# Changing a minibinder for a mycobacterial ESX-1 secretion-associated protein

The target is an ESX-1 secretion-associated protein from Mycobacteriaceae.

Target sequence: MSADAFLNAMDDLFGAARQHGVSHSDTVRGMTPPPAPANWQSRAAEHLQERTQSLSRTNAAFAAEDDRVRSRVDAVSAAVNQGKTQMTSIKTDYRINRARLASVPNDPEVAARIAQLDRVRMQDGANTVQHTQSNLSAAMR

Starting binder sequence: DDFEEELEKLSPEEKIETLDKAEKNAKDETARLAYKLMKGNVRFQKALDDEDFEEIVKAAEEFKKALQ

Here is the predicted structure of the unmutated complex.
């Protein structure tokens, strides 16, 4: 399996969360029409807050639970956004460095360096997924 | 905490078995999903430790299914 295919498979786990959570300025820099209304991470937090407020207006105990739910939603959003951003950095760095090595004629030492780069960046991608999955599991407990 | 500490002492296969039982005995959907994610993490970590990148992809697909 190529390192590109592997890194794309790891990146696919994160879906579109980065587009919704982070990229207002990136979206506005003249690429495409404005994105769909508000990123879904912010909408999820808003929905949870509204629902909890509606249920707990008459009970102080629910106010404390509302704060916990909001904190957990924020933690999930932050973990997903951090992981997606890190995957983008890993893929960009991999592609730049691989292109530099590939510009040299067939040379066994260069081929060995490409193989090492492939392995290290695939490990970086898998580690990013592992870290994100651990954070999601903790936030959901 | 004691559950996680005892789990950490187990082999990956024993961890999976223990988490299977915890998942089946879970009282709510959130706990069930948490145990599913923990199982995925065990498989992913073992594949990563083995540097078995094809197995890592298989474990990632299992994780995606758990999130659906």
């Amino acid at each position: 399996m190529s390192a590109d295919a592997f890194l794309n498979a790891m990146d696919d786990l994160f879906g579109a969360a980065r587009q919704h959570g982070v990229s207002h300025s990136d979206t506005v820099r003249g690429m495409t029409p404005p994105p769909a209304p508000a990123n879904w991470q912010s909408r999820a937090a808003e929905h949870l807050q509204e629902r909890t407020q509606s249920l707990s207006r008459t009970n102080a105990a629910f106010a404390a639970e509302d704060d916990r739910v909001r904190s957990r939603v924020d933690a999930v959003s932050a973990a997903v956004n951090q992981g997606k951003t890190q995957m983008t950095s890993i893929k960009t760095d991999y592609r730049i460095n691989r292109a530099r090595l590939a510009s040299v004629p067939n040379d066994p030492e260069v081929a060995a360096r490409i193989a090492q780069l492939d392995r290290v960046r695939m490990q970086d991608g898998a580690n990013t997924v592992q870290h994100t999955q651990s954070n999601l599991s903790a936030a959901m407990r | 905490d004691d559950f996680e500490e005892e789990l950490e002492k187990l082999s990956p296969e024993e961890k999976i078995e223990t988490l299977d039982k915890a998942e089946k005995n879970a009282k709510d959907e959130t706990a069930r999903l948490a145990y599913k994610l923990m199982k995925g993490n065990v498989r992913f970590q073992k594949a990563l430790d083995d540097e078995d990148f094809e197995e890592i992809v298989k474990a990632a697909e299992e994780f995606k299914k758990a999130l659906q």

Every structure and every effect on binding described here is a computer prediction rather than a measurement.

## Helix 4 and the target's N-terminal end

The first variant combines E54W and K64I, both in the binder's helix 4, and predicted affinity falls. In the starting design, E54 only grazes target M1, while K64 rests against target L13. The variant cannot be placed reliably on the target, so its new contacts are unknown. Both changes trade a charge for a hydrophobic group, but their effects cannot be separated.

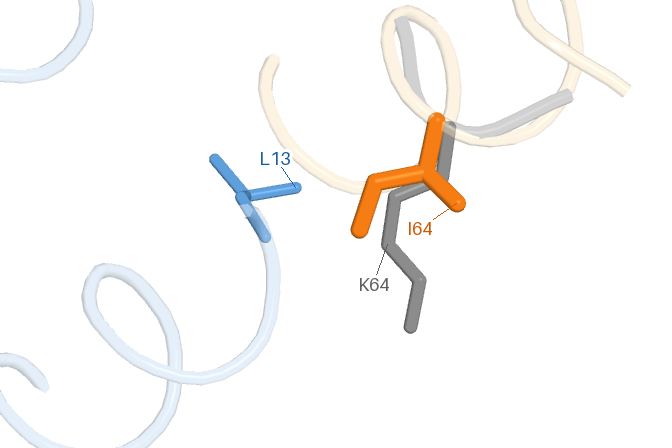
K64I near target L13, with the variant overlaid on the parent's pose, the old side chain in gray, the new one in orange and target residues in blue. These views use one predicted model apiece and draw its polar contacts as dashes; the description keeps to bonds found in a majority of the models.

E54D, made alone, is predicted to improve binding. Aspartate keeps the negative charge on a side chain one carbon shorter, and it brushes target M1 just as glutamate does. Elsewhere, binder L48 gains a contact with target N127. The contacts at position 54 do not explain the improvement, though a small adjustment in how the binder sits may contribute. This variant becomes the parent, the design on which further changes are made.

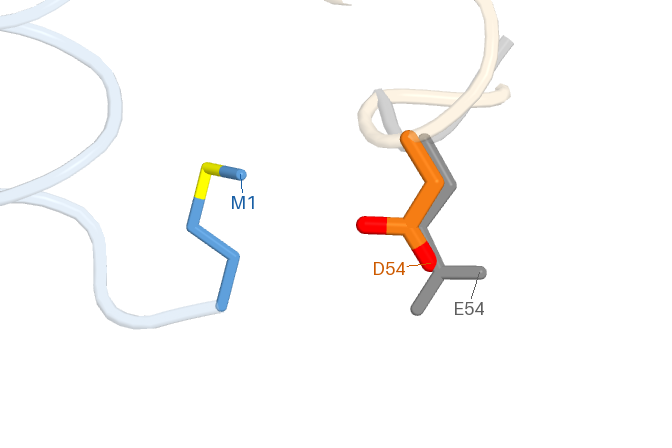
E54D beside target M1, with the old binder overlaid on the new pose.

## The hydrophobic face of helices 3 and 4

With A34Q in helix 3 and F63M in helix 4, predicted affinity falls. The parent's A34 lies against M140 and R141 at the target's C-terminus, and its F63 meets target W40 and Q133. One change adds a longer polar side chain, and the other replaces a rigid ring with a flexible chain. No dependable binding geometry emerges to show which matters, and the parent stays.

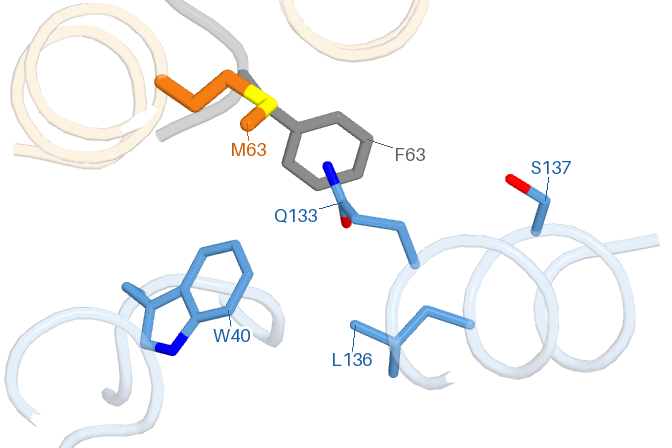
F63M with target W40, Q133, L136 and S137.

Pairing Q45A with F53I is predicted to impair binding severely. In the parent, Q45 of helix 3 forms a hydrogen bond with target Q130, and F53 of helix 4 sits among target F6, R119, M122 and Q123. The variant's placement is uncertain, but alanine cannot make that side-chain bond, and isoleucine offers less surface than an aromatic ring. Either loss could be costly.

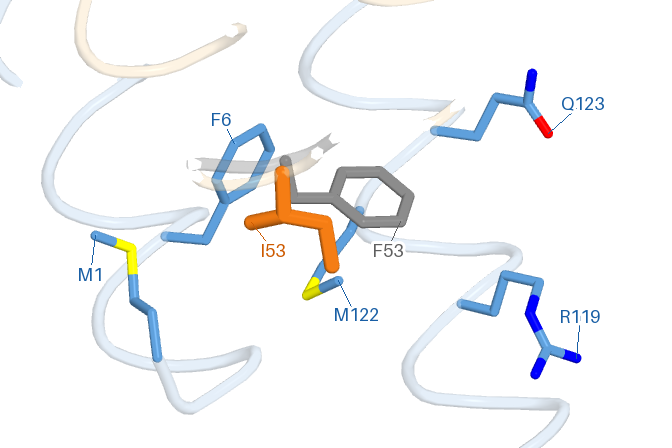
F53I among target F6, R119, M122 and Q123, with the variant overlaid on the parent's pose.

The next variant joins A34Q to I56M in helix 4, and predicted affinity rises. Where A34 simply touches target M140 and R141, Q34 makes a hydrogen bond to the M140 backbone. Binder M56 keeps only target F6 from isoleucine's contacts with F6, M10 and A126. However, binder V57 now reaches target M10 and binder E61 reaches target L13, while binder L37 and L48 lose target S137 and N127, respectively.

The new bond may help, as may an unbranched methionine that lets helix 4 settle differently. Since A34Q also appears in a losing pair, it does not guarantee a gain. Both changes are carried forward.

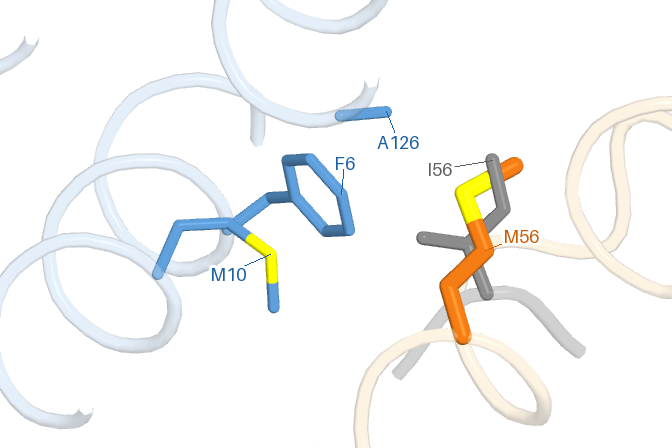
I56M with target F6, M10 and A126.

L48F, a single change in helix 3, is predicted to impair binding. The ring extends leucine's contact with target Q130 to A126 and N127 as well, but the binder moves. Its E4 loses a salt bridge with target R141, its Q34 loses the bond to the M140 backbone, and its L37 leaves M140. New contacts form with target P33 and P34, apparently too weak to compensate in this sequence. A better local fit can carry a cost elsewhere, and the parent keeps L48.

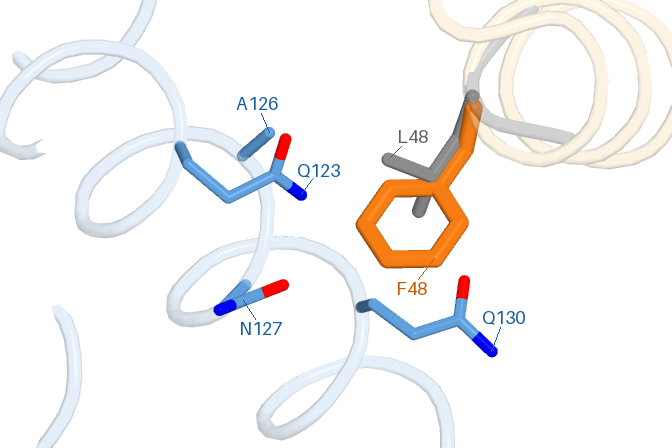
L48F with target Q123, A126, N127 and Q130, with the old binder overlaid on the new pose.

Predicted affinity falls sharply when L33M in helix 3 accompanies F53V. The parent's L33 makes only glancing contact with target M140, whereas its F53 nestles against target F6 and M122. The variant yields no trustworthy complex. This is the second large loss involving a smaller, β-branched residue at 53, which suggests that the hydrophobic patch needs the ring, although neither variant isolates it.

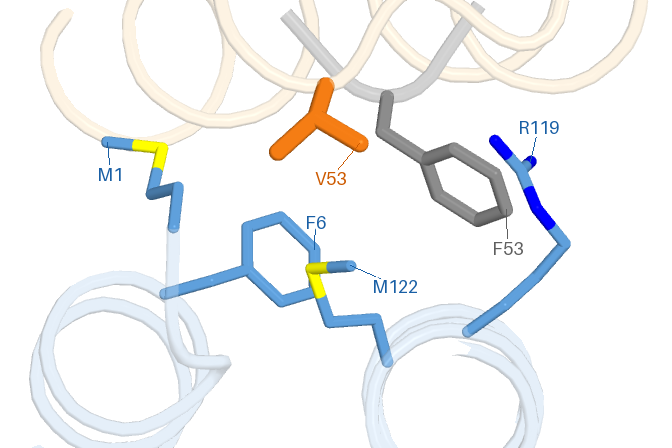
F53V with target M1, F6, R119 and M122.

Q34M together with M56H also brings a steep fall in predicted affinity. Methionine lacks the amide with which Q34 bonds to the target's M140 backbone. Histidine puts a polar ring where M56 lies against the hydrophobic target F6. Both are plausible liabilities, but the model cannot settle on an arrangement that would distinguish them.

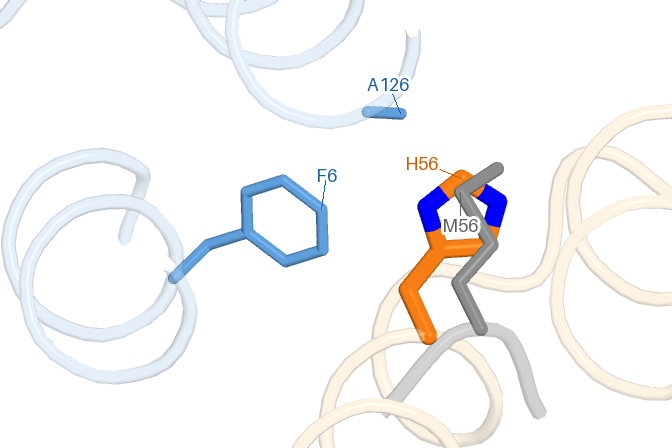
M56H with target F6 and A126.

## Helix 3, helix 4 and the target's C-terminal helix

On its own, L33W is predicted to impair binding greatly. Leucine here scarcely reaches target M140, and the tryptophan variant has no well-defined position on the target. So light a contact does not explain so large an effect. The bulky indole may disturb the binder's own packing or its approach to the target.

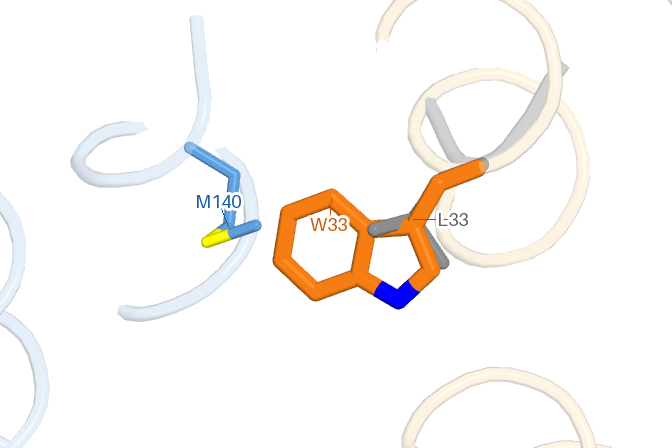
L33W near target M140, with the variant overlaid on the parent's pose.

For Q45M with E61D in helix 4, predicted affinity falls a long way. Binder M45 still touches target Q130 but no longer forms a hydrogen bond with it, and the shorter D61 almost loses the contact E61 has with target L13. Binder N41 also gives up its hydrogen bond to target S137, while binder E4 and Q34 gain packing against target R141. Plain contact may be a poor substitute for polar pairing along this helix, though D61 could share the blame.

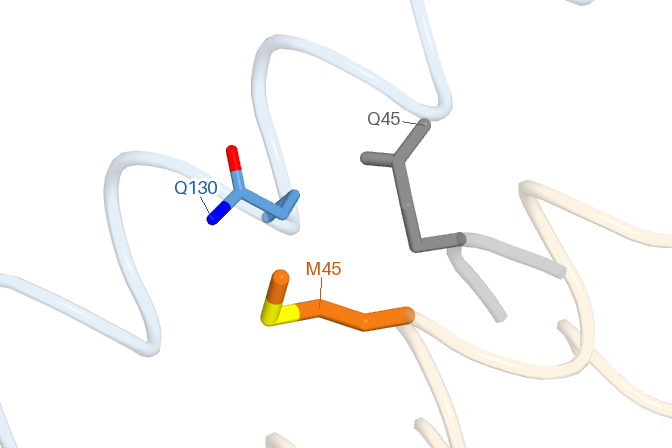
Q45M beside target Q130.

Combining A60H and F63N in helix 4 is predicted to weaken binding drastically. The parent's small A60 fits against target L13, and its F63 lies on target Q133 and L136. The variant's binding mode is unresolved. Histidine may crowd a tight spot and asparagine removes hydrophobic surface, so both plausibly spoil this face of the helix.

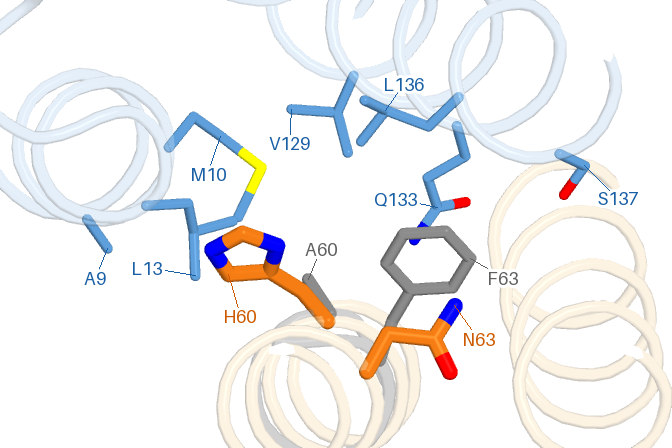
A60H and F63N among target residues including L13, V129, Q133 and L136, with the variant overlaid on the parent's pose.

A large fall in predicted affinity follows Q34L with V57A in helix 4. Binder L34 cannot make the hydrogen bond to the target's M140 backbone and only skims that residue. Binder A57 keeps target M1 and F6 but loses valine's reach to A9 and M10.

The binder repositions, with its F53, M56 and F63 gaining target Q123, A126 and L13, respectively. Meanwhile, its L37, N41 and F44 lose their hold on target M140, S137 and Q130. Helix 4's gains seem not to cover helix 3's losses.

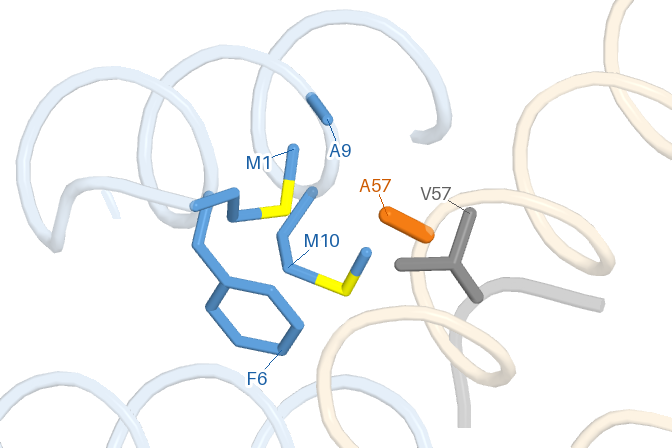
V57A with target M1, F6, A9 and M10.

G40Y and Q45T, both in helix 3, are predicted to impair binding heavily. Threonine preserves the hydrogen bond to target Q130, while tyrosine finds no lasting partner on the target, where glycine just reaches Q133. The binder shifts, bringing its F63, K64 and L67 onto target L13, A16 and A17. Its Q34 and L37 lose target M140, and its N41 loses the bond to S137. Keeping the Q130 bond is therefore not sufficient, and either the added bulk at 40 or the shorter reach at 45 might cause the displacement.

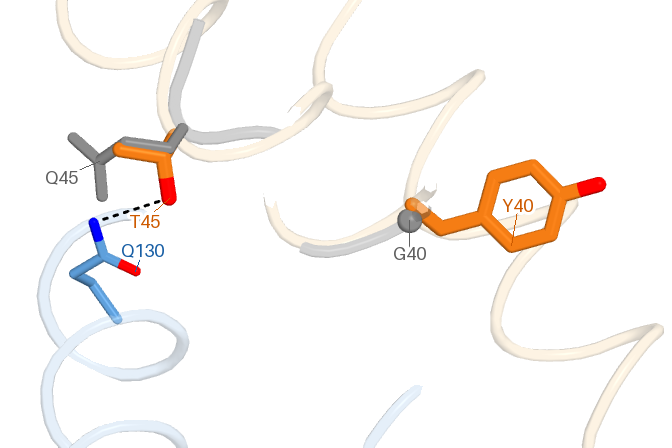
Q45T and G40Y with target Q130, with the old binder overlaid on the new pose.

With E4Q in helix 1 and L67Y near the end of helix 4, predicted affinity falls substantially. Neutral glutamine cannot keep E4's salt bridge with target R141, and tyrosine enlarges a residue that has only marginal contact with target L136. No convincing complex forms in the prediction, leaving both lost charge and added bulk as possible causes.

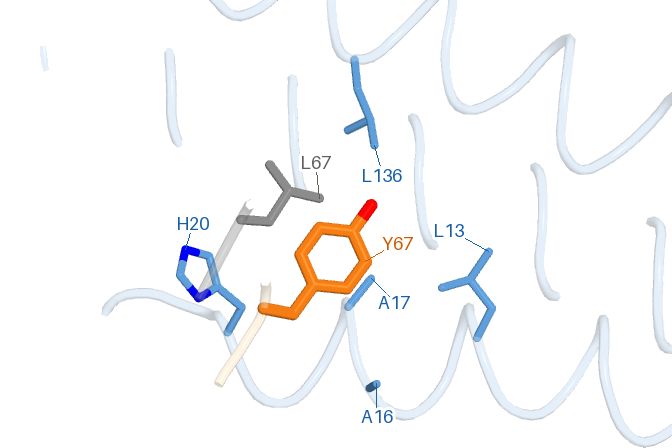
L67Y with target L13, A16, A17, H20 and L136.

The variant carrying L33F and Q45Y is predicted to bind far more weakly. Aromatic rings replace the leucine that grazes target M140 and the glutamine that bonds to target Q130. Their contacts cannot be read with confidence, but the result fits the earlier losses at both positions.

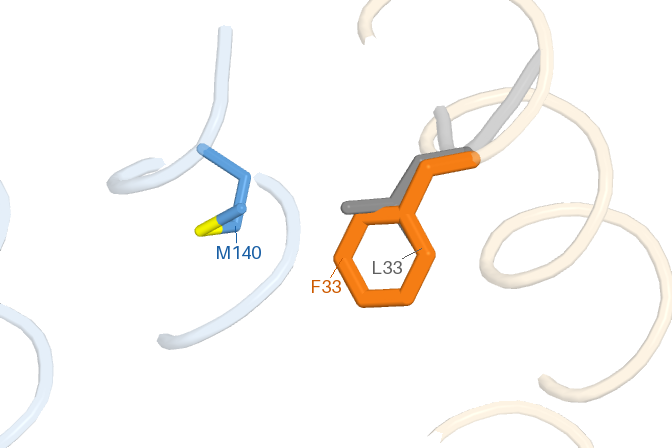
L33F near target M140, with the variant overlaid on the parent's pose.

Bringing L48F and F63M together makes predicted affinity rise. Binder F48 again spreads from target Q130 to A126 and N127, while M63 trades phenylalanine's contacts with target Q133 and L136 for L13. As with L48F alone, the binder moves and gives up its links to target M140 and R141. This time, binder N41 gains a hydrogen bond to target Q133, binder M56 reaches target A126, and binder K64 meets target D12.

Each change has appeared in a losing variant, so context matters. Because L48F alone loses against the same parent, F63M makes the difference in its presence, perhaps by letting helix 4 adapt to the new orientation. Both enter the parent.

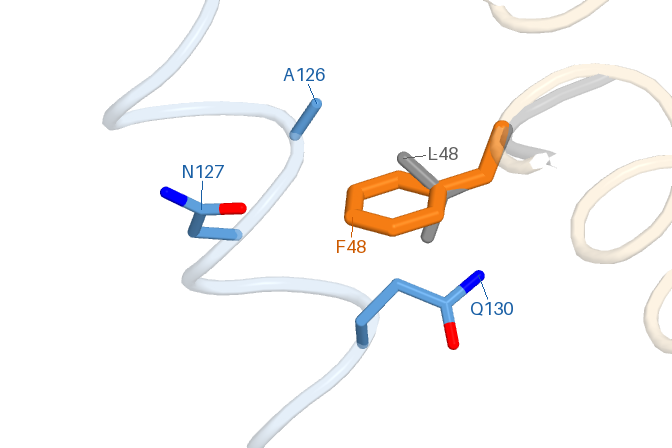
L48F with target A126, N127 and Q130, with the old binder overlaid on the new pose.

## The binder's N-terminus and the interface rim

D1S at the binder's N-terminus, along with E61K, is predicted to improve binding. The parent's D1 forms a salt bridge with target R43, whereas S1 lightly touches target P34. Position 61 has no persistent target contact with either charge. The binder shifts again, bringing its F3 onto target P37 and W40, and its E6 onto W40.

Losing the salt bridge may free helix 1 to lie against this proline-rich loop, where flat rings suit a phenylalanine. A longer-range effect of the charge reversal at 61 is also possible. Both changes are kept.

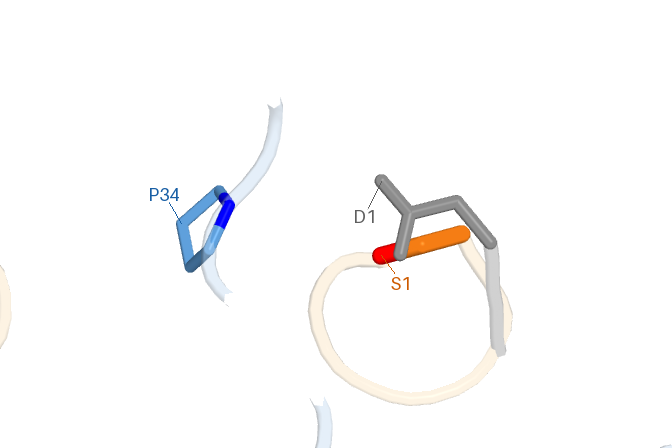
D1S near target P34, with the old binder overlaid on the new pose.

A31Y in helix 3 with D54M leaves predicted affinity essentially unchanged. Binder Y31 lies against target P34 and P35, where alanine only brushes P35, and binder M54 makes firmer contact with target M1 than aspartate does. The extra contact brings no evident benefit, so the parent is retained.

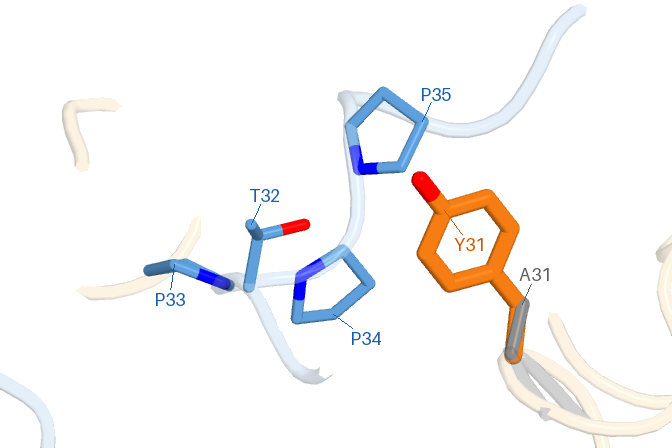
A31Y with target T32, P33, P34 and P35.

## The resulting complex

The best design carries D1S, A34Q, L48F, D54 from the E54D change, I56M, E61K and F63M. Its predicted binding is far better than that of the starting design, and its interface is modelled with confidence.

Final binder sequence: SDFEEELEKLSPEEKIETLDKAEKNAKDETARLQYKLMKGNVRFQKAFDDEDFDEMVKAAKEMKKALQ

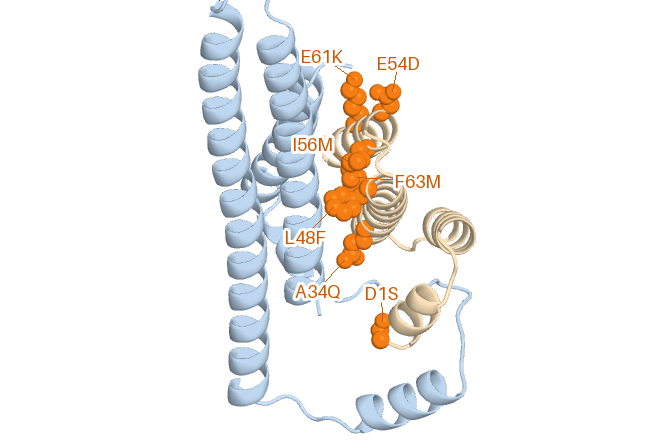
The whole final complex, with the target in pale blue, the binder in pale orange and side chains that differ from the start as orange spheres.

## What this target wants from a binder

The predictions favor a hydrophobic face spanning the target's N- and C-terminal helices. Binder F53 covers target F6 and M122, M56 covers F6 and A126, and V57 meets M1, F6 and A9. Binder F44, never varied, lies on target M10 and V129. An aromatic F48 against target A126, N127 and Q130 is favored when paired with a flexible M63 against target L13.

Beside this face, the predictions favor polar partners: binder Q45 for target Q130, N41 for Q133, and K64 for a salt bridge with D12. Binder L67 extends the contact over target A16, A17 and H20. At the proline-rich loop, binder F3 rests on target P37 and W40, while binder Q34 and Y35 bond to the backbone of target T32 and P35. The early links to target M140 and R141 prove dispensable in the models.

The clearest change to avoid is tryptophan at binder position 33, where leucine ends up against target H20 and M31. On the weaker evidence of paired changes, the predictions also disfavor replacing Q45, shrinking F53 or V57, adding bulk at 40, and putting polar residues at 56, 60 or 63. Above all, they favor side chains that suit the same overall orientation, since added contact at one position does not by itself raise predicted affinity.